Student: The target is a thiol-disulfide isomerase from Cyanophyceae: MSIFDRKSQPPSSHQSPNQEVLDYLAKQEMETYVLRLYVASNSLRSMRAIQRIQKLCEERLPGRYELEIVDIYQDPERLEQDQVFAVPTLIKQLPPPLQRLIGDMTDMDKLISCLDI

The starting minibinder is: MNKREKELIERFLEQAKNFGGNEEAAREFHDEFVDKYLKPVLDEEELKKIKIKLRIALIEYFAEKEEEEEEQ

The two are predicted to dock like this:
Amino acid sequence: MSIFDRKSQPPSSHQSPNQEVLDYLAKQEMETYVLRLYVASNSLRSMRAIQRIQKLCEERLPGRYELEIVDIYQDPERLEQDQVFAVPTLIKQLPPPLQRLIGDMTDMDKLISCLDI
Amino acid sequence: MNKREKELIERFLEQAKNFGGNEEAAREFHDEFVDKYLKPVLDEEELKKIKIKLRIALIEYFAEKEEEEEEQ
């Protein structure tokens, strides 16, 4: 298929196929997921959740995420800001909409679906 | 944390466990407890500090409960 052949693949959008690929790549590099994982540093469940989320982000969002780990004992004031009542809790701040997942982060299909990654 | 704050946290947790360990109910209970018993007698700075301590106590309580259930 030729991207310049009007009959076989005419661009129905306002841009050519080459421009669509370039726009996709630029958007991918500009779109950064901002994630926050609340943990208790004295909990094995929390430490395992960190590892699971870091692995997921590297597999699905390489170079496109910022993951902040918030220890409830070091930054307890942030618990009210994000209304956290359980750990581990994962919050996707960006891109909208805001999403929350509570638990040990073992259901990868749920994580991928809810975070839209 | 002083002795009065520790006693307050203990009373708060005792009432919270009557909700059967449900985290959603504990959130509502936390807000009701603060509004009913603490806001009338604490200034804003004291209230901000104790709200955080109660929230951490809830998180710790439910985390310990889950660990005990897993070990059985």

Tutor: Every structure and every effect on binding here is a computed prediction, not a measurement.

Student: The first candidate is Ile56Phe/Glu66Leu. Binder Ile56 rests against target Leu79, and binder Glu66 forms a salt bridge with target Arg45. What happens?

Tutor: It is inferior by the score, so the starting design remains the template, the best design so far. No reliable binding pose emerges, and the two replacements' effects cannot be separated.

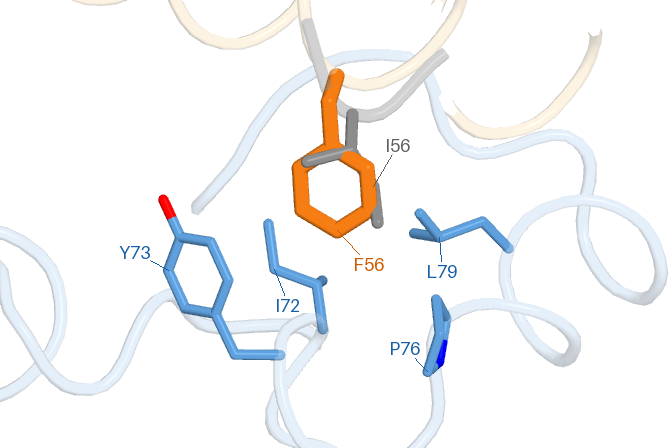
Ile56Phe is shown with the old side chain gray, the new one orange, and target Ile72, Tyr73, Pro76 and Leu79 blue. Throughout, dashed lines are the polar contacts of just the one model drawn; the discussion ignores those that don't recur across predictions.

Student: What about Glu23Asp/Ile52Leu/Arg55Gly? Glu23 grazes target Ala86 and Ile102, and Ile52 meets target Pro76 and Glu77. Arg55 lies against target Leu79, Glu80 and Phe85 and hydrogen-bonds to the Val84 backbone.

Tutor: This is predicted to be severely damaging and is dropped. The binder has no convincing placement. Glycine may empty a packing site and loosen helix 3, though its effect is not isolated.

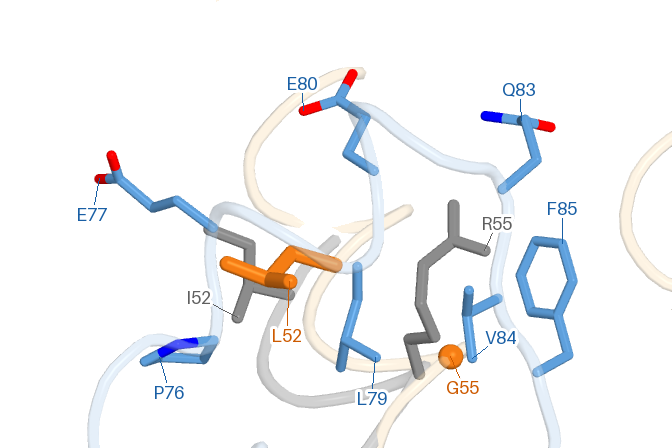
Arg55Gly and Ile52Leu appear with target Pro76, Glu77, Leu79, Glu80 and Phe85.

Student: Arg55Leu/Glu60Ala/Glu67Asp changes the same arginine. Glu60 hydrogen-bonds to target Tyr73, and Glu67 just reaches target Ser43.

Tutor: It is superior by the score and becomes the template. Leu55 keeps target Leu79 and Phe85, while Ala60 only brushes Tyr73. Asp67 hydrogen-bonds to target Ser43 and the backbone of Leu44 and Arg45. Its short carboxylate plausibly caps the start of that target helix, but any of the three replacements could contribute.

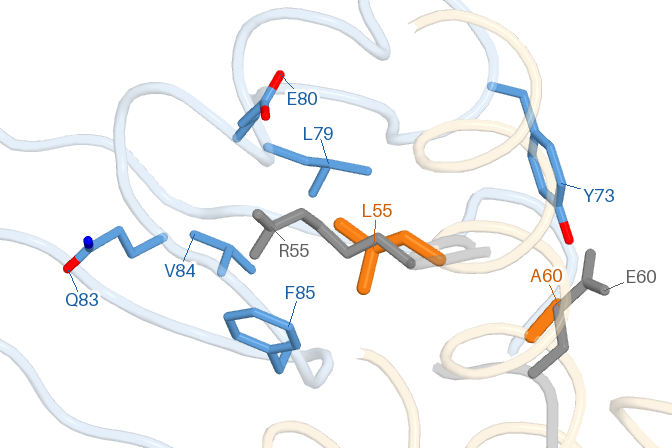
Arg55Leu and Glu60Ala appear with target Tyr73, Leu79, Glu80 and Phe85.

Student: And Glu66Pro, where the glutamate lies along target Arg45 and pairs with its charge?

Tutor: By the score it is far inferior, so Glu66 stays. The pose becomes uncertain, probably because proline disrupts helix 3.

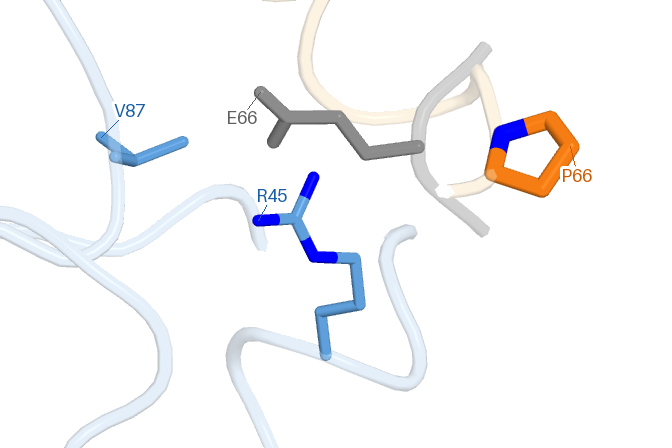
Glu66Pro is drawn beside target Arg45 and Val87.

Student: Glu71Phe replaces a residue near the binder's end that hardly reaches target Leu44. Does it matter?

Tutor: It is predicted to be advantageous and is carried forward. Phe71 settles against target Leu44 and Arg48, where its ring likely covers the leucine and the arginine's hydrocarbon stem.

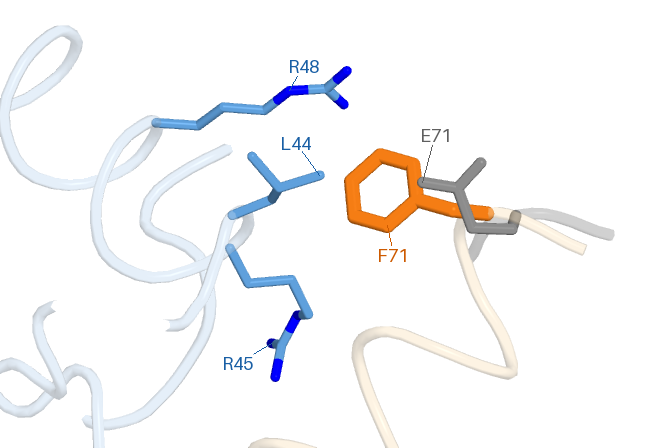
Glu71Phe is shown with target Leu44, Arg45 and Arg48.

Student: How does Asp67Met fare, given the aspartate's hydrogen bonds to target Ser43, Leu44 and Arg45?

Tutor: It is far inferior by the score, and Asp67 is retained. Methionine still touches target Ser43 and Leu44 but makes none of those bonds. Contacts shift elsewhere too, yet the result supports a need for a polar cap.

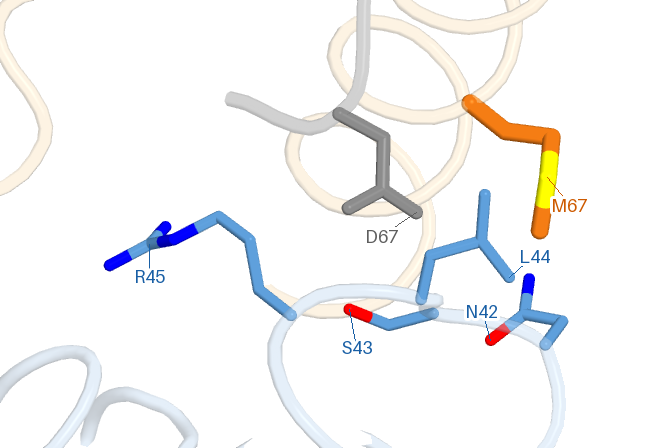
Asp67Met appears beside target Asn42, Ser43, Leu44 and Arg45.

Student: Phe71Trp enlarges the ring lying on target Leu44 and Arg48. What follows?

Tutor: That is predicted to be damaging, so phenylalanine stays. Trp71 keeps target Leu44 but loses Arg48, suggesting that the larger ring fits less well.

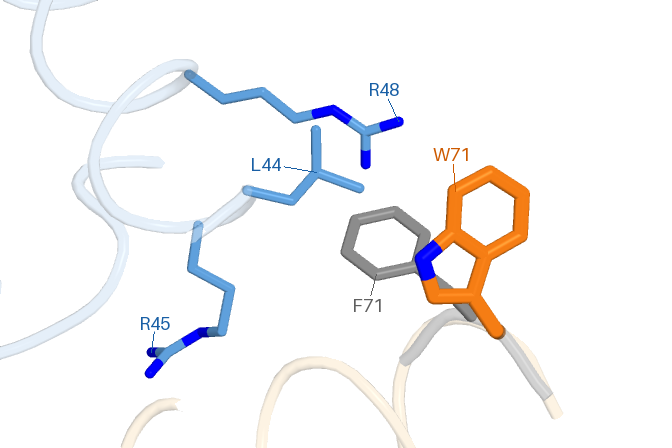
Phe71Trp is drawn with target Leu44, Arg45 and Arg48.

Student: What of Leu55Met, at the leucine touching target Leu79 and Phe85?

Tutor: It is predicted to be tolerated, with no real gain, and the template keeps Leu55. Methionine holds both contacts and adds target Glu80, while binder Glu70 loses its salt bridge to target Arg45. Either aliphatic side chain seems to suit this hydrophobic patch.

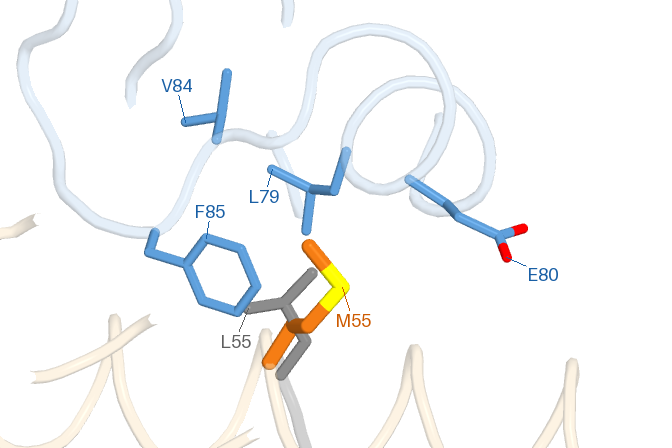
Leu55Met is shown among target Leu79, Glu80, Val84 and Phe85.

Student: Phe71Asn puts a small amide where the ring meets target Leu44 and Arg48.

Tutor: The candidate is inferior by the score and is set aside. Asn71 makes no lasting target contact, presumably being too short and polar to stand in for the ring.

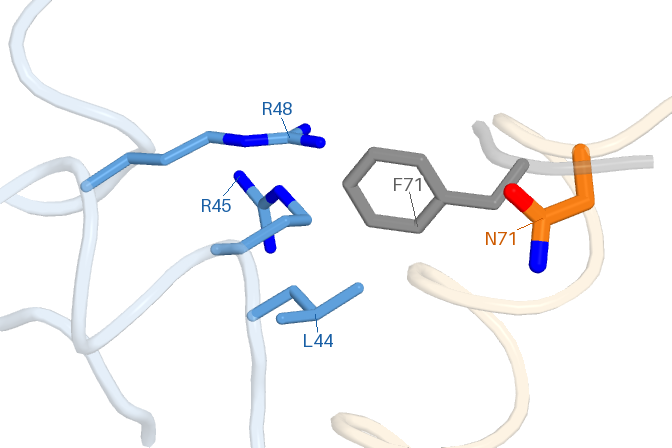
Phe71Asn appears with target Leu44, Arg45 and Arg48.

Student: And Glu10Asp/Glu66Leu/Phe71Ala? Glu10, in helix 1, has no stable target partner, Glu66 pairs with target Arg45, and Phe71 covers target Leu44 and Arg48.

Tutor: The combination is predicted to be tolerated, about level with the template, which stays. Leu66 leans on target Arg45 without a salt bridge, while Asp10 and Ala71 make no persistent contact. That bridge appears dispensable here, but the contacts do not explain why losing the ring brings no net cost.

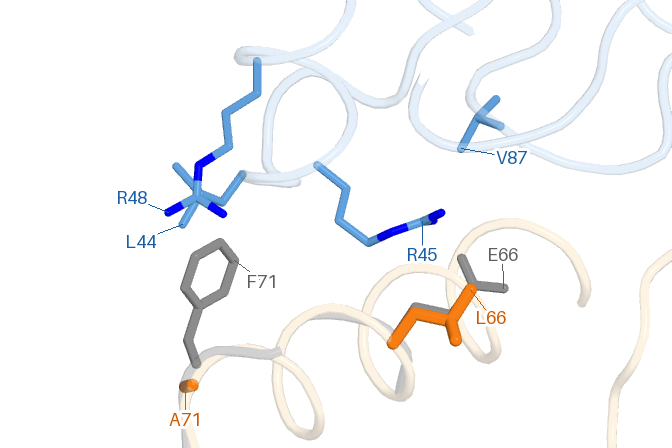
Glu66Leu and Phe71Ala are drawn with target Leu44, Arg45, Arg48 and Val87.

Student: Next is Leu55Phe/Glu70Asn. Leu55 touches target Leu79 and Phe85. Glu70 forms salt bridges with target Arg45 and Arg48, close to the like-charged Asp104.

Tutor: The pair is predicted to be very damaging and is discarded. No dependable pose is found. The ring may crowd its site, the lost charge may matter, or both.

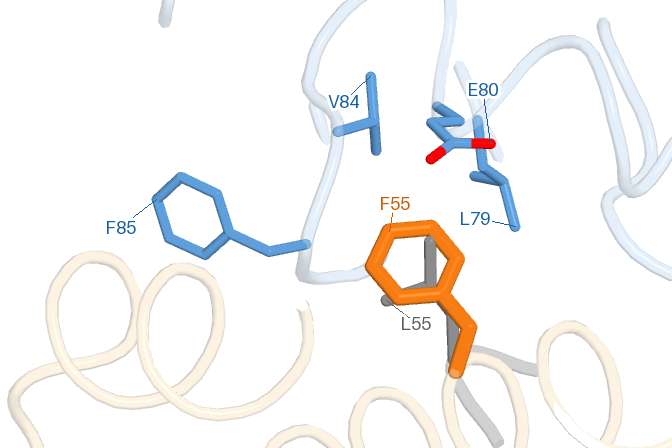
Leu55Phe appears among target Leu79, Glu80, Val84 and Phe85.

Student: What does Glu66Ile do alone, at the salt bridge to target Arg45?

Tutor: It is far inferior by the score, leaving the template unchanged. Ile66 touches target Arg45 much as leucine does, so the missing bridge is an incomplete explanation. A beta-branched side chain, which forks next to the backbone, may suit this helical position poorly.

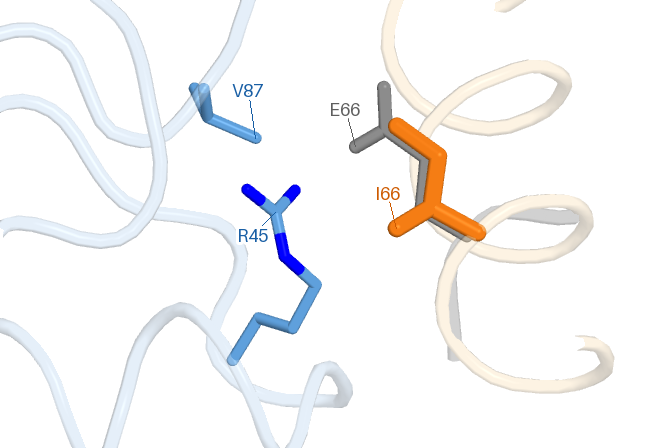
Glu66Ile is shown beside target Arg45 and Val87.

Student: Asp43Thr/Phe71Ala changes a binder loop residue with no regular target contact, plus the ring on target Leu44 and Arg48.

Tutor: This is predicted to be damaging and is not kept. Neither new residue engages the target. Lost ring packing is the likely cause, although the earlier Ala71 candidate suggests that the cost depends on accompanying replacements.

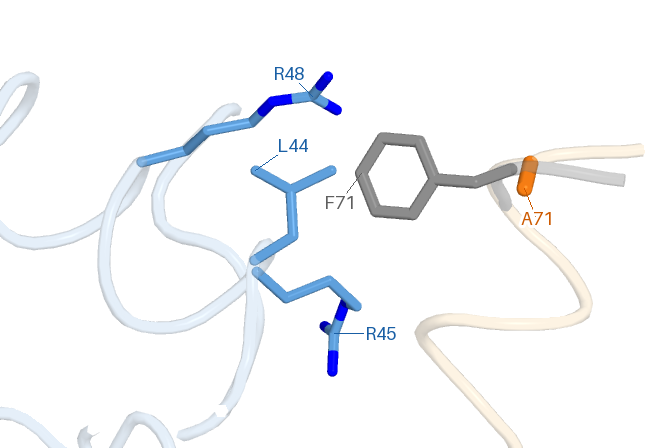
Phe71Ala appears with target Leu44, Arg45 and Arg48.

Student: How about Leu55Glu, where leucine sits against target Leu79 and Phe85?

Tutor: By the score it is greatly inferior, and Leu55 remains. The binder lacks a trustworthy pose, perhaps because a carboxylate is unwelcome beside hydrophobic residues and target Glu80.

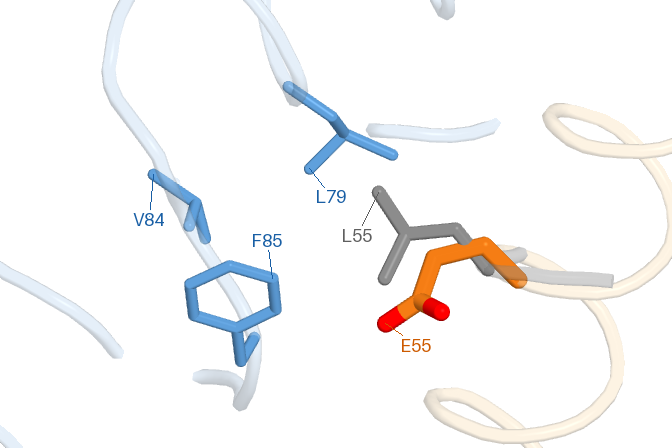
Leu55Glu is drawn with target Leu79, Val84 and Phe85.

Student: Glu23Pro/Ala26Leu alters helix 2. Glu23 now contacts target Phe85 and Ile102, and Ala26 skims Phe85.

Tutor: It is superior by the score and becomes the template. Pro23 nestles against target Ala86 and Ile102, while Leu26 has no consistent target contact. Proline offers a compact nonpolar surface, and probably sits early enough in the helix to avoid breaking it.

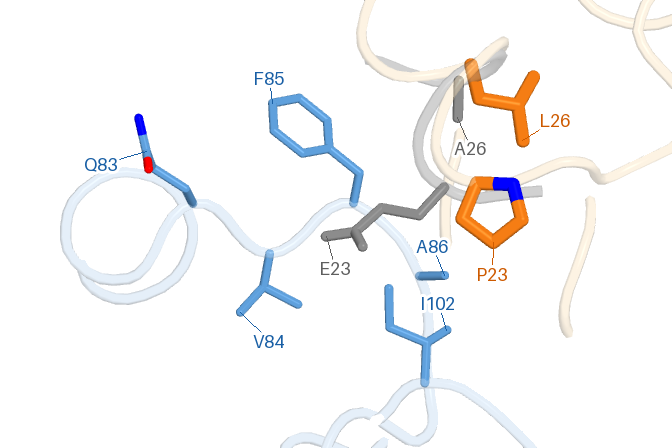
Glu23Pro and Ala26Leu appear with target Phe85, Ala86 and Ile102.

Student: Leu26Ala reverses one of those, at a leucine without a target partner. What does it show?

Tutor: The reversal is predicted to be neutral, and the template keeps Leu26. Ala26 also lacks a lasting contact, though nearby packing shifts around target Phe85 and Ile102. This points to Pro23 as the source of the preceding gain.

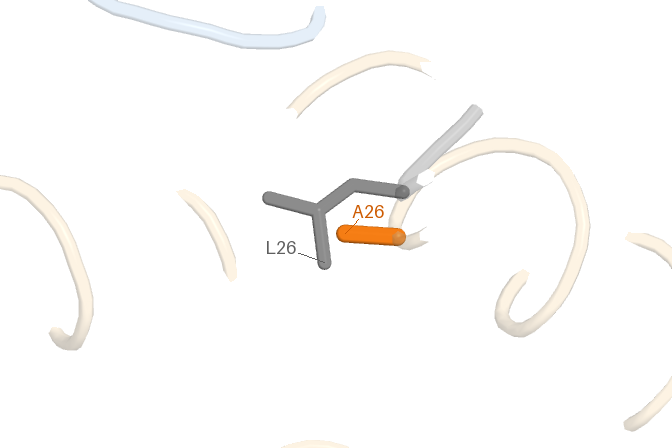
Leu26Ala is shown with no target residue near enough to draw.

Student: Ile56Val trims a side chain that now rests on target Tyr73 and Pro76.

Tutor: It is predicted to be advantageous and joins the template. Val56 touches the same two residues, so the contacts leave the gain unexplained.

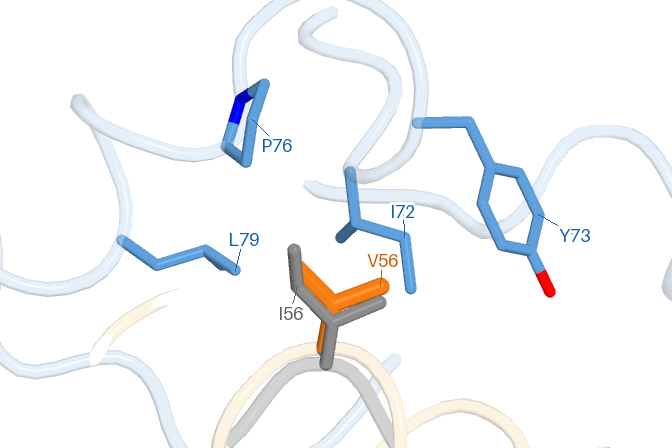
Ile56Val is drawn with target Ile72, Tyr73, Pro76 and Leu79.

Student: And Ile59Val, amid target Ile72, Leu79, Phe85, Ala86 and Val87?

Tutor: It is superior by the score and is adopted. Val59 keeps all those partners, while binder Ile52 and Leu55 gain target Glu80, and binder Leu58 gains target Phe85. The smaller side chain may let helix 3 sit closer.

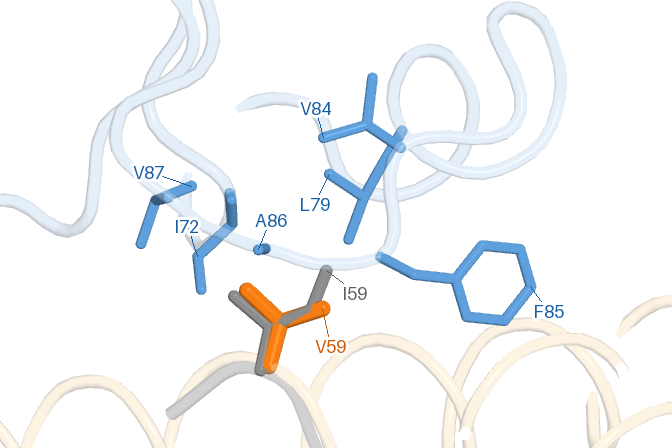
Ile59Val appears among target Ile72, Leu79, Phe85, Ala86 and Val87.

Student: Which design is best overall?

Tutor: The one carrying Glu23Pro/Ala26Leu/Arg55Leu/Ile56Val/Ile59Val/Glu60Ala/Glu67Asp/Glu71Phe. It is far superior to the start by the score, with a confidently predicted interface. Its sequence is: MNKREKELIERFLEQAKNFGGNPEALREFHDEFVDKYLKPVLDEEELKKIKIKLLVALVAYFAEKEDEEEFQ

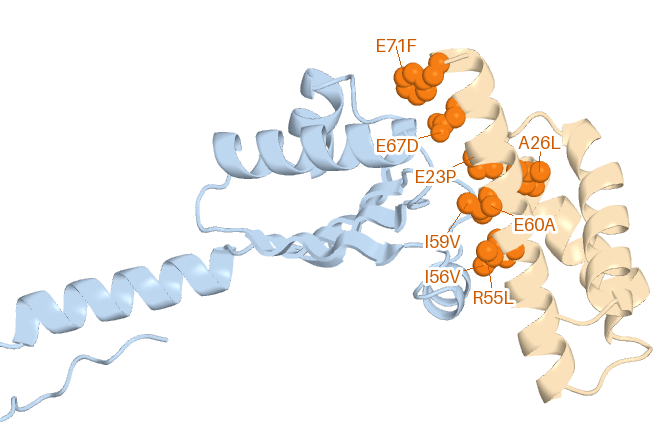
The final complex shows the target pale blue, the binder pale orange, and side chains differing from the start as orange spheres.

Student: So what does this target want from a binder?

Tutor: The predictions favor modest nonpolar side chains over the target surface running from Ile72 and Tyr73 through Leu79 to Phe85 and Val87. On the binder, that means leucine or methionine at 55 and valine at 56 and 59. Binder Arg27, His30 and Leu58 also surround target Phe85, while Pro23 covers target Ala86 and Ile102.

At the target's Ser43 to Arg48 stretch, they favor binder Asp67 for hydrogen bonds to the backbone and Phe71 for packing, with Glu66 and Glu70 pairing with target Arg45.

They argue against glutamate at binder position 55, proline or isoleucine at 66, methionine at 67, and tryptophan or asparagine at 71. Glycine or phenylalanine at 55 and phenylalanine at 56 also look risky, though each appears only alongside other replacements.